Mutating a helical minibinder against a Sphingomonadales STAS/SEC14 domain-containing protein

The starting design was a 63-residue minibinder that lay with its first and third helices against a STAS/SEC14 domain-containing protein from Sphingomonadales. All structures and binding outcomes described here were computed, and none was measured.

Target sequence: MFEITVDHERRLLRIVMHGFWDTEIMTAYSKAVREKLGELQRTVGCGYILINMVDYPIQSKEVAEGHAANLRIVKGRGEARVALVMQSALSKLQAARVAFDTGHSTFHSEAEALAWLFPEPRPPE

Starting binder sequence: SAIQRVIRELMRMLDALLSGKPVSKDAVSDKKEELEELVKTETDENIKDIARWLIDLAKIALN

Folding the sequences together gives this model.
Amino acid sequence: MFEITVDHERRLLRIVMHGFWDTEIMTAYSKAVREKLGELQRTVGCGYILINMVDYPIQSKEVAEGHAANLRIVKGRGEARVALVMQSALSKLQAARVAFDTGHSTFHSEAEALAWLFPEPRPPE
Amino acid sequence: SAIQRVIRELMRMLDALLSGKPVSKDAVSDKKEELEELVKTETDENIKDIARWLIDLAKIALN
Repeated sequence: MFEITVDHERRLLRIVMHGFWDTEIMTAYSKAVREKLGELQRTVGCGYILINMVDYPIQSKEVAEGHAANLRIVKGRGEARVALVMQSALSKLQAARVAFDTGHSTFHSEAEALAWLFPEPRPPE
Repeated sequence: SAIQRVIRELMRMLDALLSGKPVSKDAVSDKKEELEELVKTETDENIKDIARWLIDLAKIALN
């Protein structure tokens, strides 16, 4: 399954993935991401996506290719800057083999991903 | 399910090997054989696809 949280202040879509996915889950996920990203685009413009895959096991080729296709669309439309959080060497290998041209960056922790997405604090004036 | 548990266990072992950590090759072999048996009766094509890839990777790691 997956959870999507919207942080409007940071224009951030935070996604957490877990479990083994089938085609039905992959379709529901793609639709949910499109809806949330479209809402962000209309209200605050180009945004940021953090995908936490720490508890997301290796997926079938079909599901992995579905994720790569989604990321290529985001890159091609300039919709968001994307950071993936993965701790498994095996998961990183799968992602690299199917998603090498998506323009995302991969990090070991959410803290590292957030530092890359938001490199300098901007205190309010 | 039993096959999902075995998949996760084999993934952890292979992940450790790829990270340069010590892992018993006998344990990898035993888990691979357990997965091979479970695949014979599995009907979920997504799960079977994962299992086949992990079995192939385990074979490489054991050689």

On the binder's first helix, Gln4, Ile7 and Arg8 gathered around the target's Phe20, while Met11, Asp15 and Leu18 reached target Pro57, Ile58 and the stretch from Ser88 to Leu90. On the third helix, Asn46, Asp49 and Ile50 followed the target segment from Ile58 to Lys61, Ile47 touched Phe20, and Trp53 lay against Ile58, Gln94 and Arg97. Each mutant was made from and compared with the reference, meaning the best design so far. Mutated positions always belong to the binder.

Changing isoleucine 47 to valine weakened predicted binding. The isoleucine had rested against target Phe20, whereas valine, one carbon shorter, made no lasting contact with the target. The extra reach probably mattered, and Ile47 stayed.

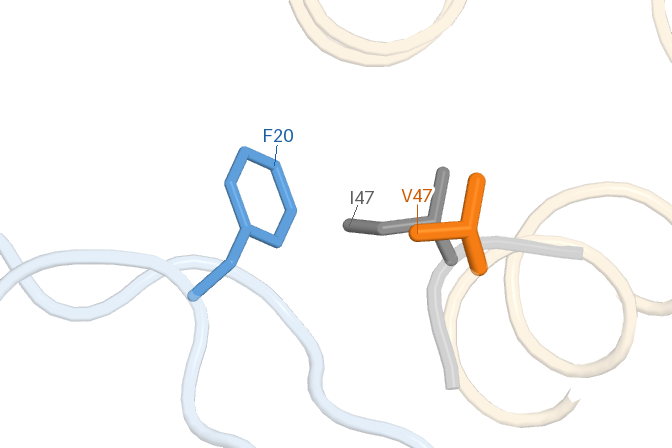
Isoleucine 47 to valine beside target Phe20, with the old side chain in gray, the new one in orange and target residues in blue. Throughout, dashed lines are the polar contacts of just the one model drawn; a bond that most other predictions lack is treated as absent in the text.

The mutation of isoleucine 50 to valine made predicted binding stronger. Valine gave up the contact with target Phe20 but still met Ile58, Gln59 and Ser60. A smaller hydrophobic side chain may have let the helix settle more comfortably against that loop. This mutant became the reference.

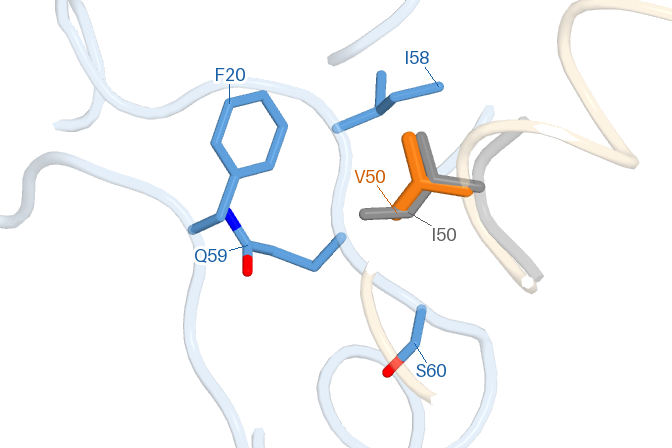
Isoleucine 50 to valine, with target Phe20, Ile58, Gln59 and Ser60.

The next mutant combined leucine 18 to methionine, asparagine 46 to glutamine, aspartate 49 to alanine and leucine 54 to glutamate, and its predicted binding was much weaker. It could not be placed reliably on the target. Alanine could not supply Asp49's hydrogen bond to the backbone of target Lys61, and glutamate put a charge where Leu54 had touched Ile58. Either might have hurt, but the mutations could not be judged separately, and all were dropped.

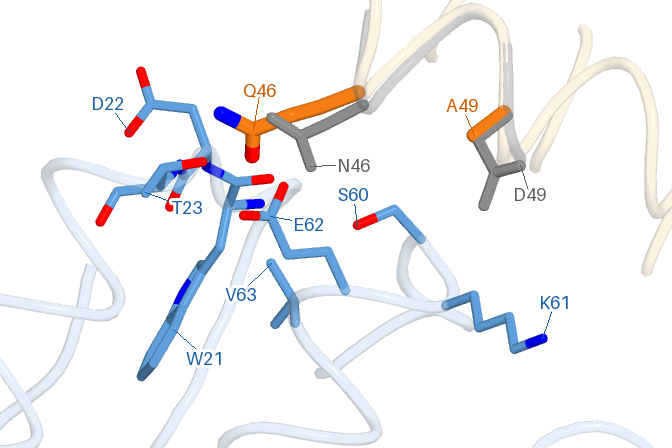
Asparagine 46 to glutamine and aspartate 49 to alanine, overlaid on the reference pose near target Asp22, Ser60 and Lys61.

Arginine 8 to lysine, leucine 14 to lysine, leucine 18 to isoleucine and aspartate 49 to leucine together also gave far weaker predicted binding. Again the binder's position was uncertain. Possible causes included a charge replacing Leu14 beside the target's hydrophobic Leu90 and the removal of the Asp49 carboxylate, though neither was isolated here.

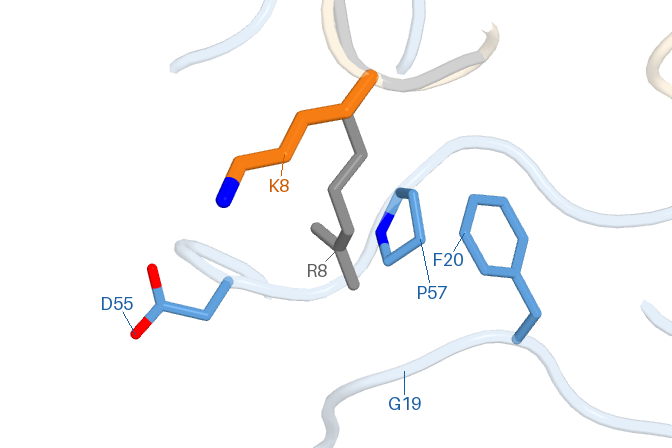
Arginine 8 to lysine, overlaid on the reference pose near target Phe20, Asp55 and Pro57.

With aspartate 49 to serine alone, predicted binding weakened sharply. Serine still touched target Ser60 but lost the hydrogen bond to the Lys61 backbone. A carboxylate is a good acceptor for an exposed backbone NH, and the shorter, neutral serine apparently could not stand in for it.

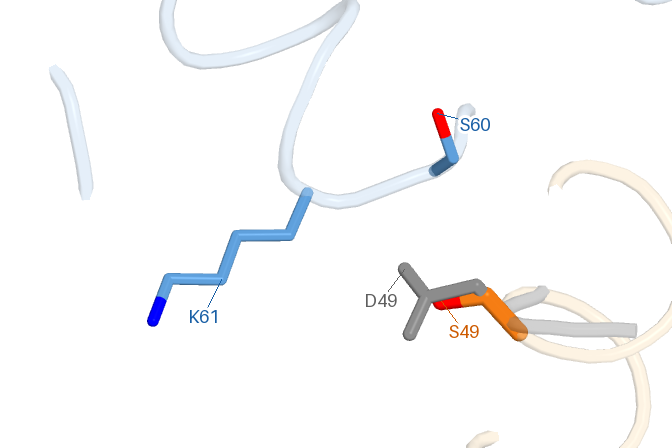
Aspartate 49 to serine, with target Ser60 and Lys61.

Valine 50 to leucine left predicted binding much weaker. Valine had fitted against target Ile58, Gln59 and Ser60, but the leucine mutant had no dependable placement. Leucine is longer and branches farther from the backbone, so it may have crowded the loop.

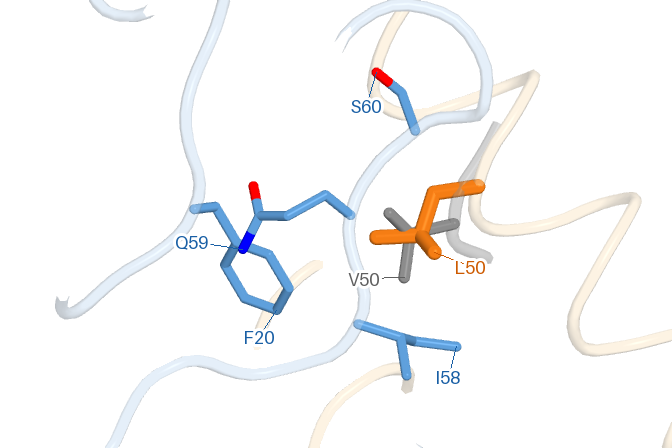
Valine 50 to leucine, with target Phe20, Ile58, Gln59 and Ser60.

Replacing asparagine 46 with leucine greatly weakened predicted binding. Leucine kept the contacts with target Asp22 and Ser60 and added Glu62, but it could not form the asparagine's hydrogen bond to Ser60. Binder Trp53 also lost touch with target Gln94. A greasy side chain seemed a poor match for these polar and acidic neighbours.

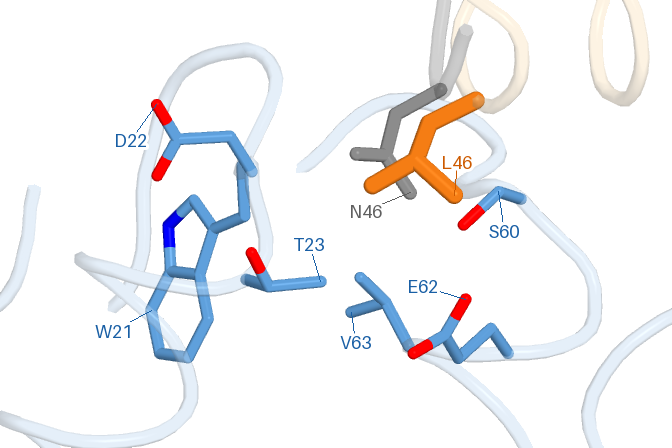
Asparagine 46 to leucine, with target Asp22, Ser60 and Glu62.

When valine 50 was changed to tyrosine, predicted binding was far weaker. The ring reached target Phe20 and the residue hydrogen-bonded to the Ile58 backbone, but it left Ser60 and the whole binder shifted. Binder Trp53 found new partners, while Gln4, Ile7 and Arg8 all came away from Phe20. As with isoleucine and leucine, the result suggested that this spot had little room for anything bigger than valine.

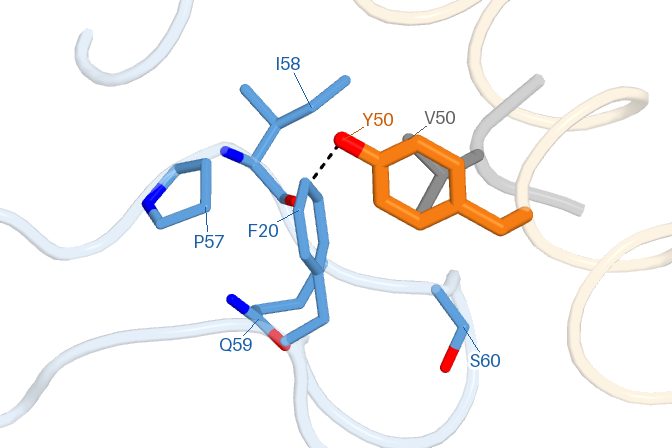
Valine 50 to tyrosine, with target Phe20 and the loop from Pro57 to Ser60.

Aspartate 15 to serine resulted in weaker predicted binding. The aspartate had hydrogen-bonded to target Ser88 and to the backbone of Ala89 and Leu90, where NH groups at the start of a helix would welcome a negative charge. Serine only grazed Ala89, Leu90 and Leu93, and the loss of those bonds was the likely cause.

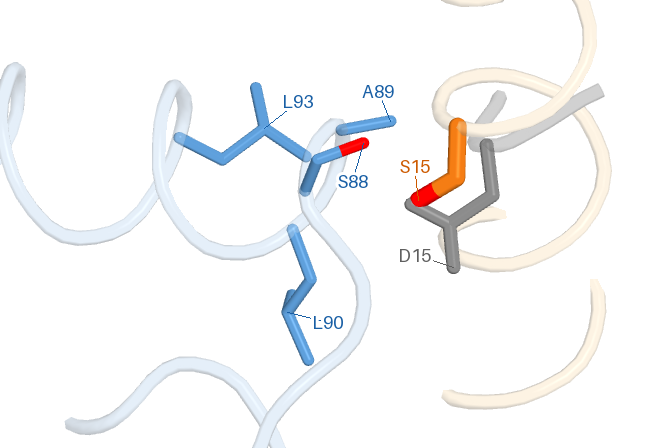
Aspartate 15 to serine, with target Ser88, Ala89, Leu90 and Leu93.

Predicted binding became much weaker on changing glutamine 4 to phenylalanine. Both side chains touched target Phe20, so the contacts did not explain the drop. Setting one aromatic ring beside another was no advantage here.

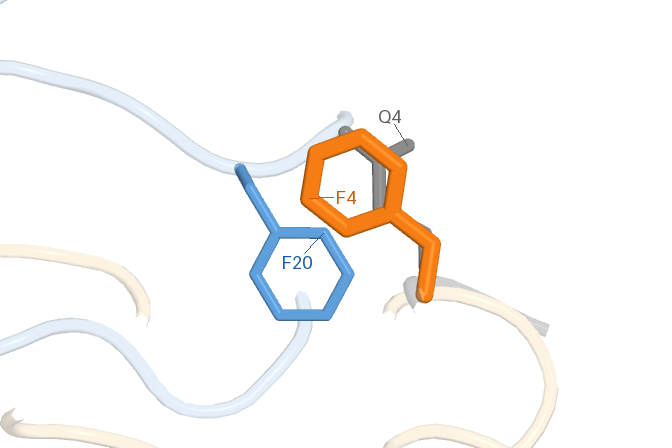
Glutamine 4 to phenylalanine beside target Phe20.

A mutant carrying methionine 11 to arginine, leucine 14 to glutamate, asparagine 46 to histidine and leucine 54 to tryptophan showed far weaker predicted binding. No trustworthy arrangement of the complex emerged. It put charges where Met11 and Leu14 had met target Leu90, and larger rings where Asn46 had met Ser60 and Leu54 had met Ile58. The blame could not be divided among them.

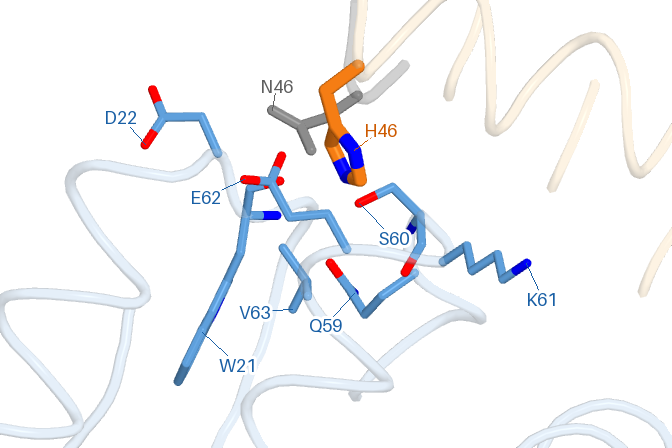
Asparagine 46 to histidine, overlaid on the reference pose near target Asp22, Ser60 and Glu62.

Methionine 11 to glutamine strengthened predicted binding. Glutamine kept the methionine's contacts with target Pro57, Ile58 and Leu90, and added hydrogen bonds to the Ile58 backbone, Ser88 and Ser91. Elsewhere, binder Arg8 formed a salt bridge with target Asp55, and binder Leu57 reached Leu90. An amide on a side chain of similar length probably satisfied polar groups that methionine had merely covered. This mutant was the new reference.

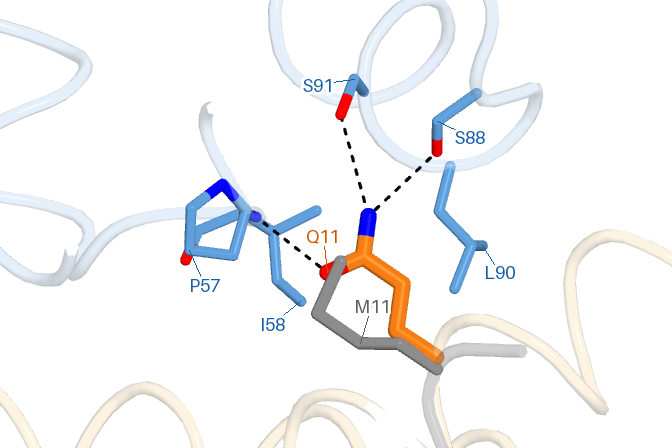
Methionine 11 to glutamine, with target Pro57, Ile58, Ser88, Leu90 and Ser91.

Glutamine 4 to lysine, isoleucine 7 to leucine, leucine 18 to valine and tryptophan 53 to tyrosine, made together, gave stronger predicted binding. Lys4 and Leu7 stayed against target Phe20, Val18 kept Ala89 but not Leu90, and Tyr53 kept Ile58 but not Gln94. Binder Val50 gained Phe20, while Gln11 lost Leu90 and Leu54 lost Ile58. Binder Asp44 also came close to target Asp22, a pairing of like charges. The contacts offered no clear explanation, and no single mutation could be credited. All four were carried into the reference.

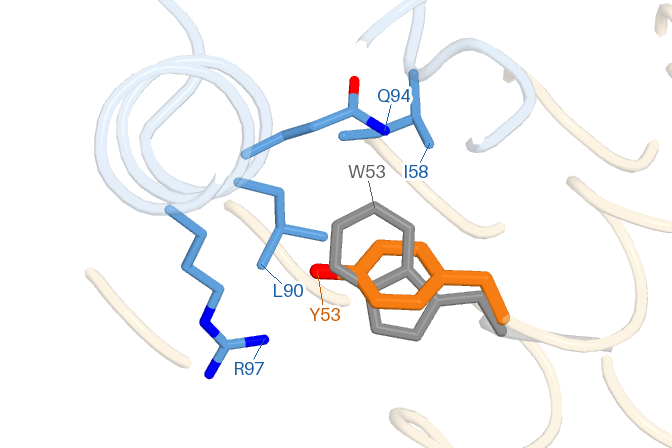
Tryptophan 53 to tyrosine, with target Ile58, Leu90, Gln94 and Arg97.

Exchanging aspartate 49 for histidine made predicted binding weaker. Histidine only brushed target Ser60 and, like serine, missed the Lys61 backbone. Binder Asn46 lost a hydrogen bond it had been making to target Glu62, and Val50 lost Phe20. Asp44 moved away from target Asp22, but any relief of repulsion was evidently too little to make up for those losses.

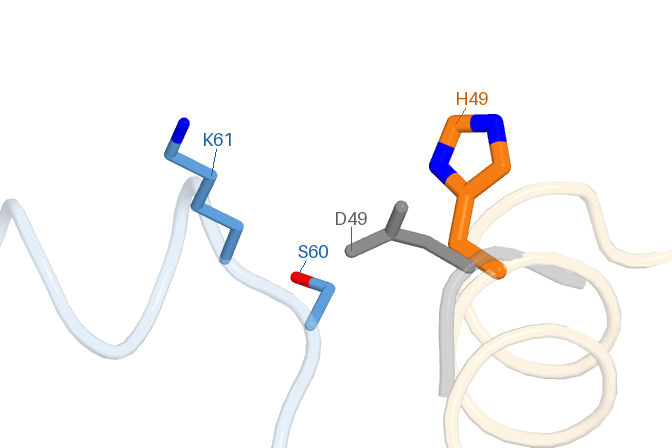
Aspartate 49 to histidine, with target Ser60 and Lys61.

For tyrosine 53 to glutamate, predicted binding was much weaker. The glutamate left target Ile58, touching Ser60 and Lys61 and hydrogen-bonding to Gln94 instead. Despite some new contacts elsewhere, binder Lys4, Leu7 and Arg8 all lost Phe20, and Asp49 came near the like-charged target Glu62. The ring against Ile58 had probably helped to hold the binder in position.

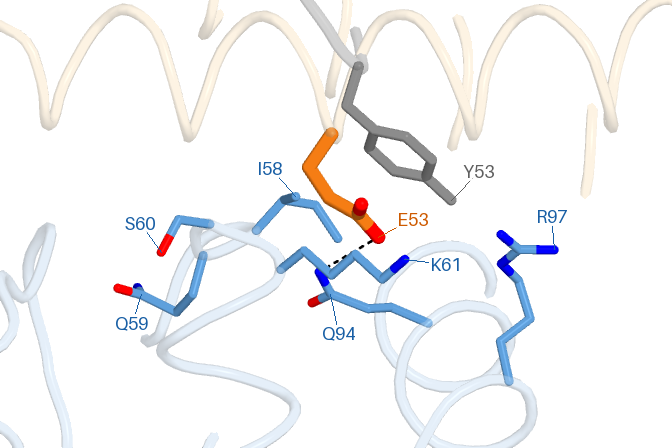
Tyrosine 53 to glutamate, with target Ile58, Ser60, Lys61 and Gln94.

Leucine 57 to phenylalanine left predicted binding about the same. The ring kept target Leu90 and added Leu93, while binder Gln11 gained Pro57 and Asp15 sat less closely against Leu90. The position seemed to accept either hydrophobic residue, and Leu57 was retained.

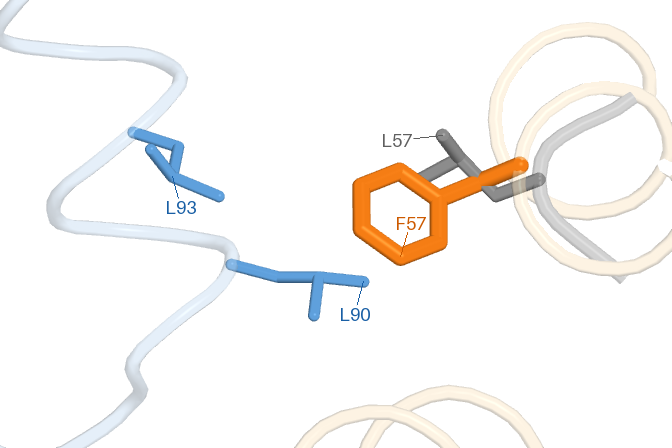
Leucine 57 to phenylalanine, with target Leu90 and Leu93.

Tyrosine 53 to phenylalanine made little difference to predicted binding. Both rings lay against target Ile58. Together with the glutamate result, this suggested that the ring mattered and its hydroxyl did not. The reference kept Tyr53.

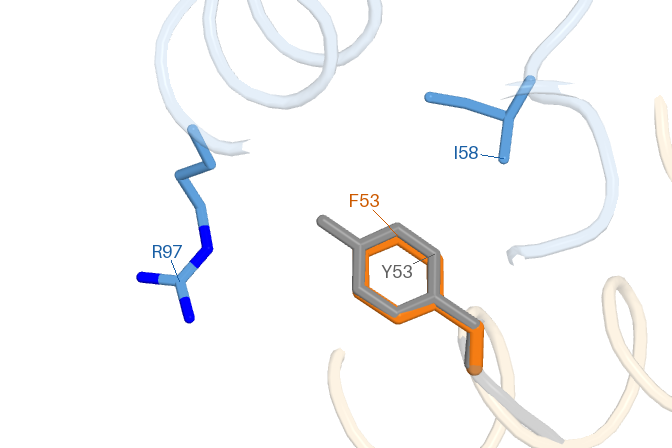
Tyrosine 53 to phenylalanine, with target Ile58 and Arg97.

Predicted binding was essentially unchanged by lysine 4 to histidine. Histidine touched target Phe20 just as lysine had, so lysine's positive charge did not appear essential. Lys4 remained.

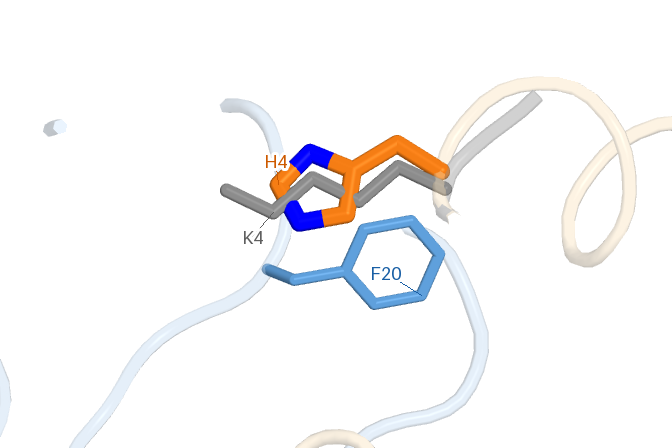
Lysine 4 to histidine beside target Phe20.

The best design overall therefore carried Lys4, Leu7, Gln11, Val18, Val50 and Tyr53 in place of the original residues. Its predicted binding was far stronger than that of the starting design, and its interface was modelled with confidence.

Final binder sequence: SAIKRVLRELQRMLDALVSGKPVSKDAVSDKKEELEELVKTETDENIKDVARYLIDLAKIALN

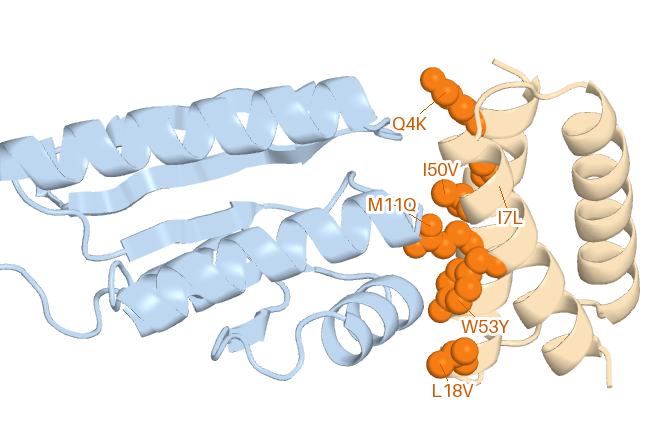
The whole final complex, with the target in pale blue, the binder in pale orange and side chains that differ from the start as orange spheres.

For this target, the predictions favored well-placed polar groups set among snug hydrophobic contacts. The polar anchors on the binder were Gln11, bonding to target Ser88, Ser91 and the Ile58 backbone; Asp15, at Ser88 and the backbone of Ala89 and Leu90; Asn46, at Ser60 and Glu62; and Asp49, at the Lys61 backbone. Binder Arg8 also paired with target Asp55, though its contribution was never isolated.

Around these, the predictions favored a small valine at binder position 50, an aromatic ring at 53 against target Ile58, and leucine or phenylalanine at 57 against Leu90. Target Phe20 was best kept covered by Ile47 and binder positions 4, 7 and 8, with lysine or histidine serving equally at 4. The predictions argued against giving up either aspartate anchor, shortening Ile47, enlarging Val50, or placing leucine at 46, glutamate at 53 or phenylalanine at 4.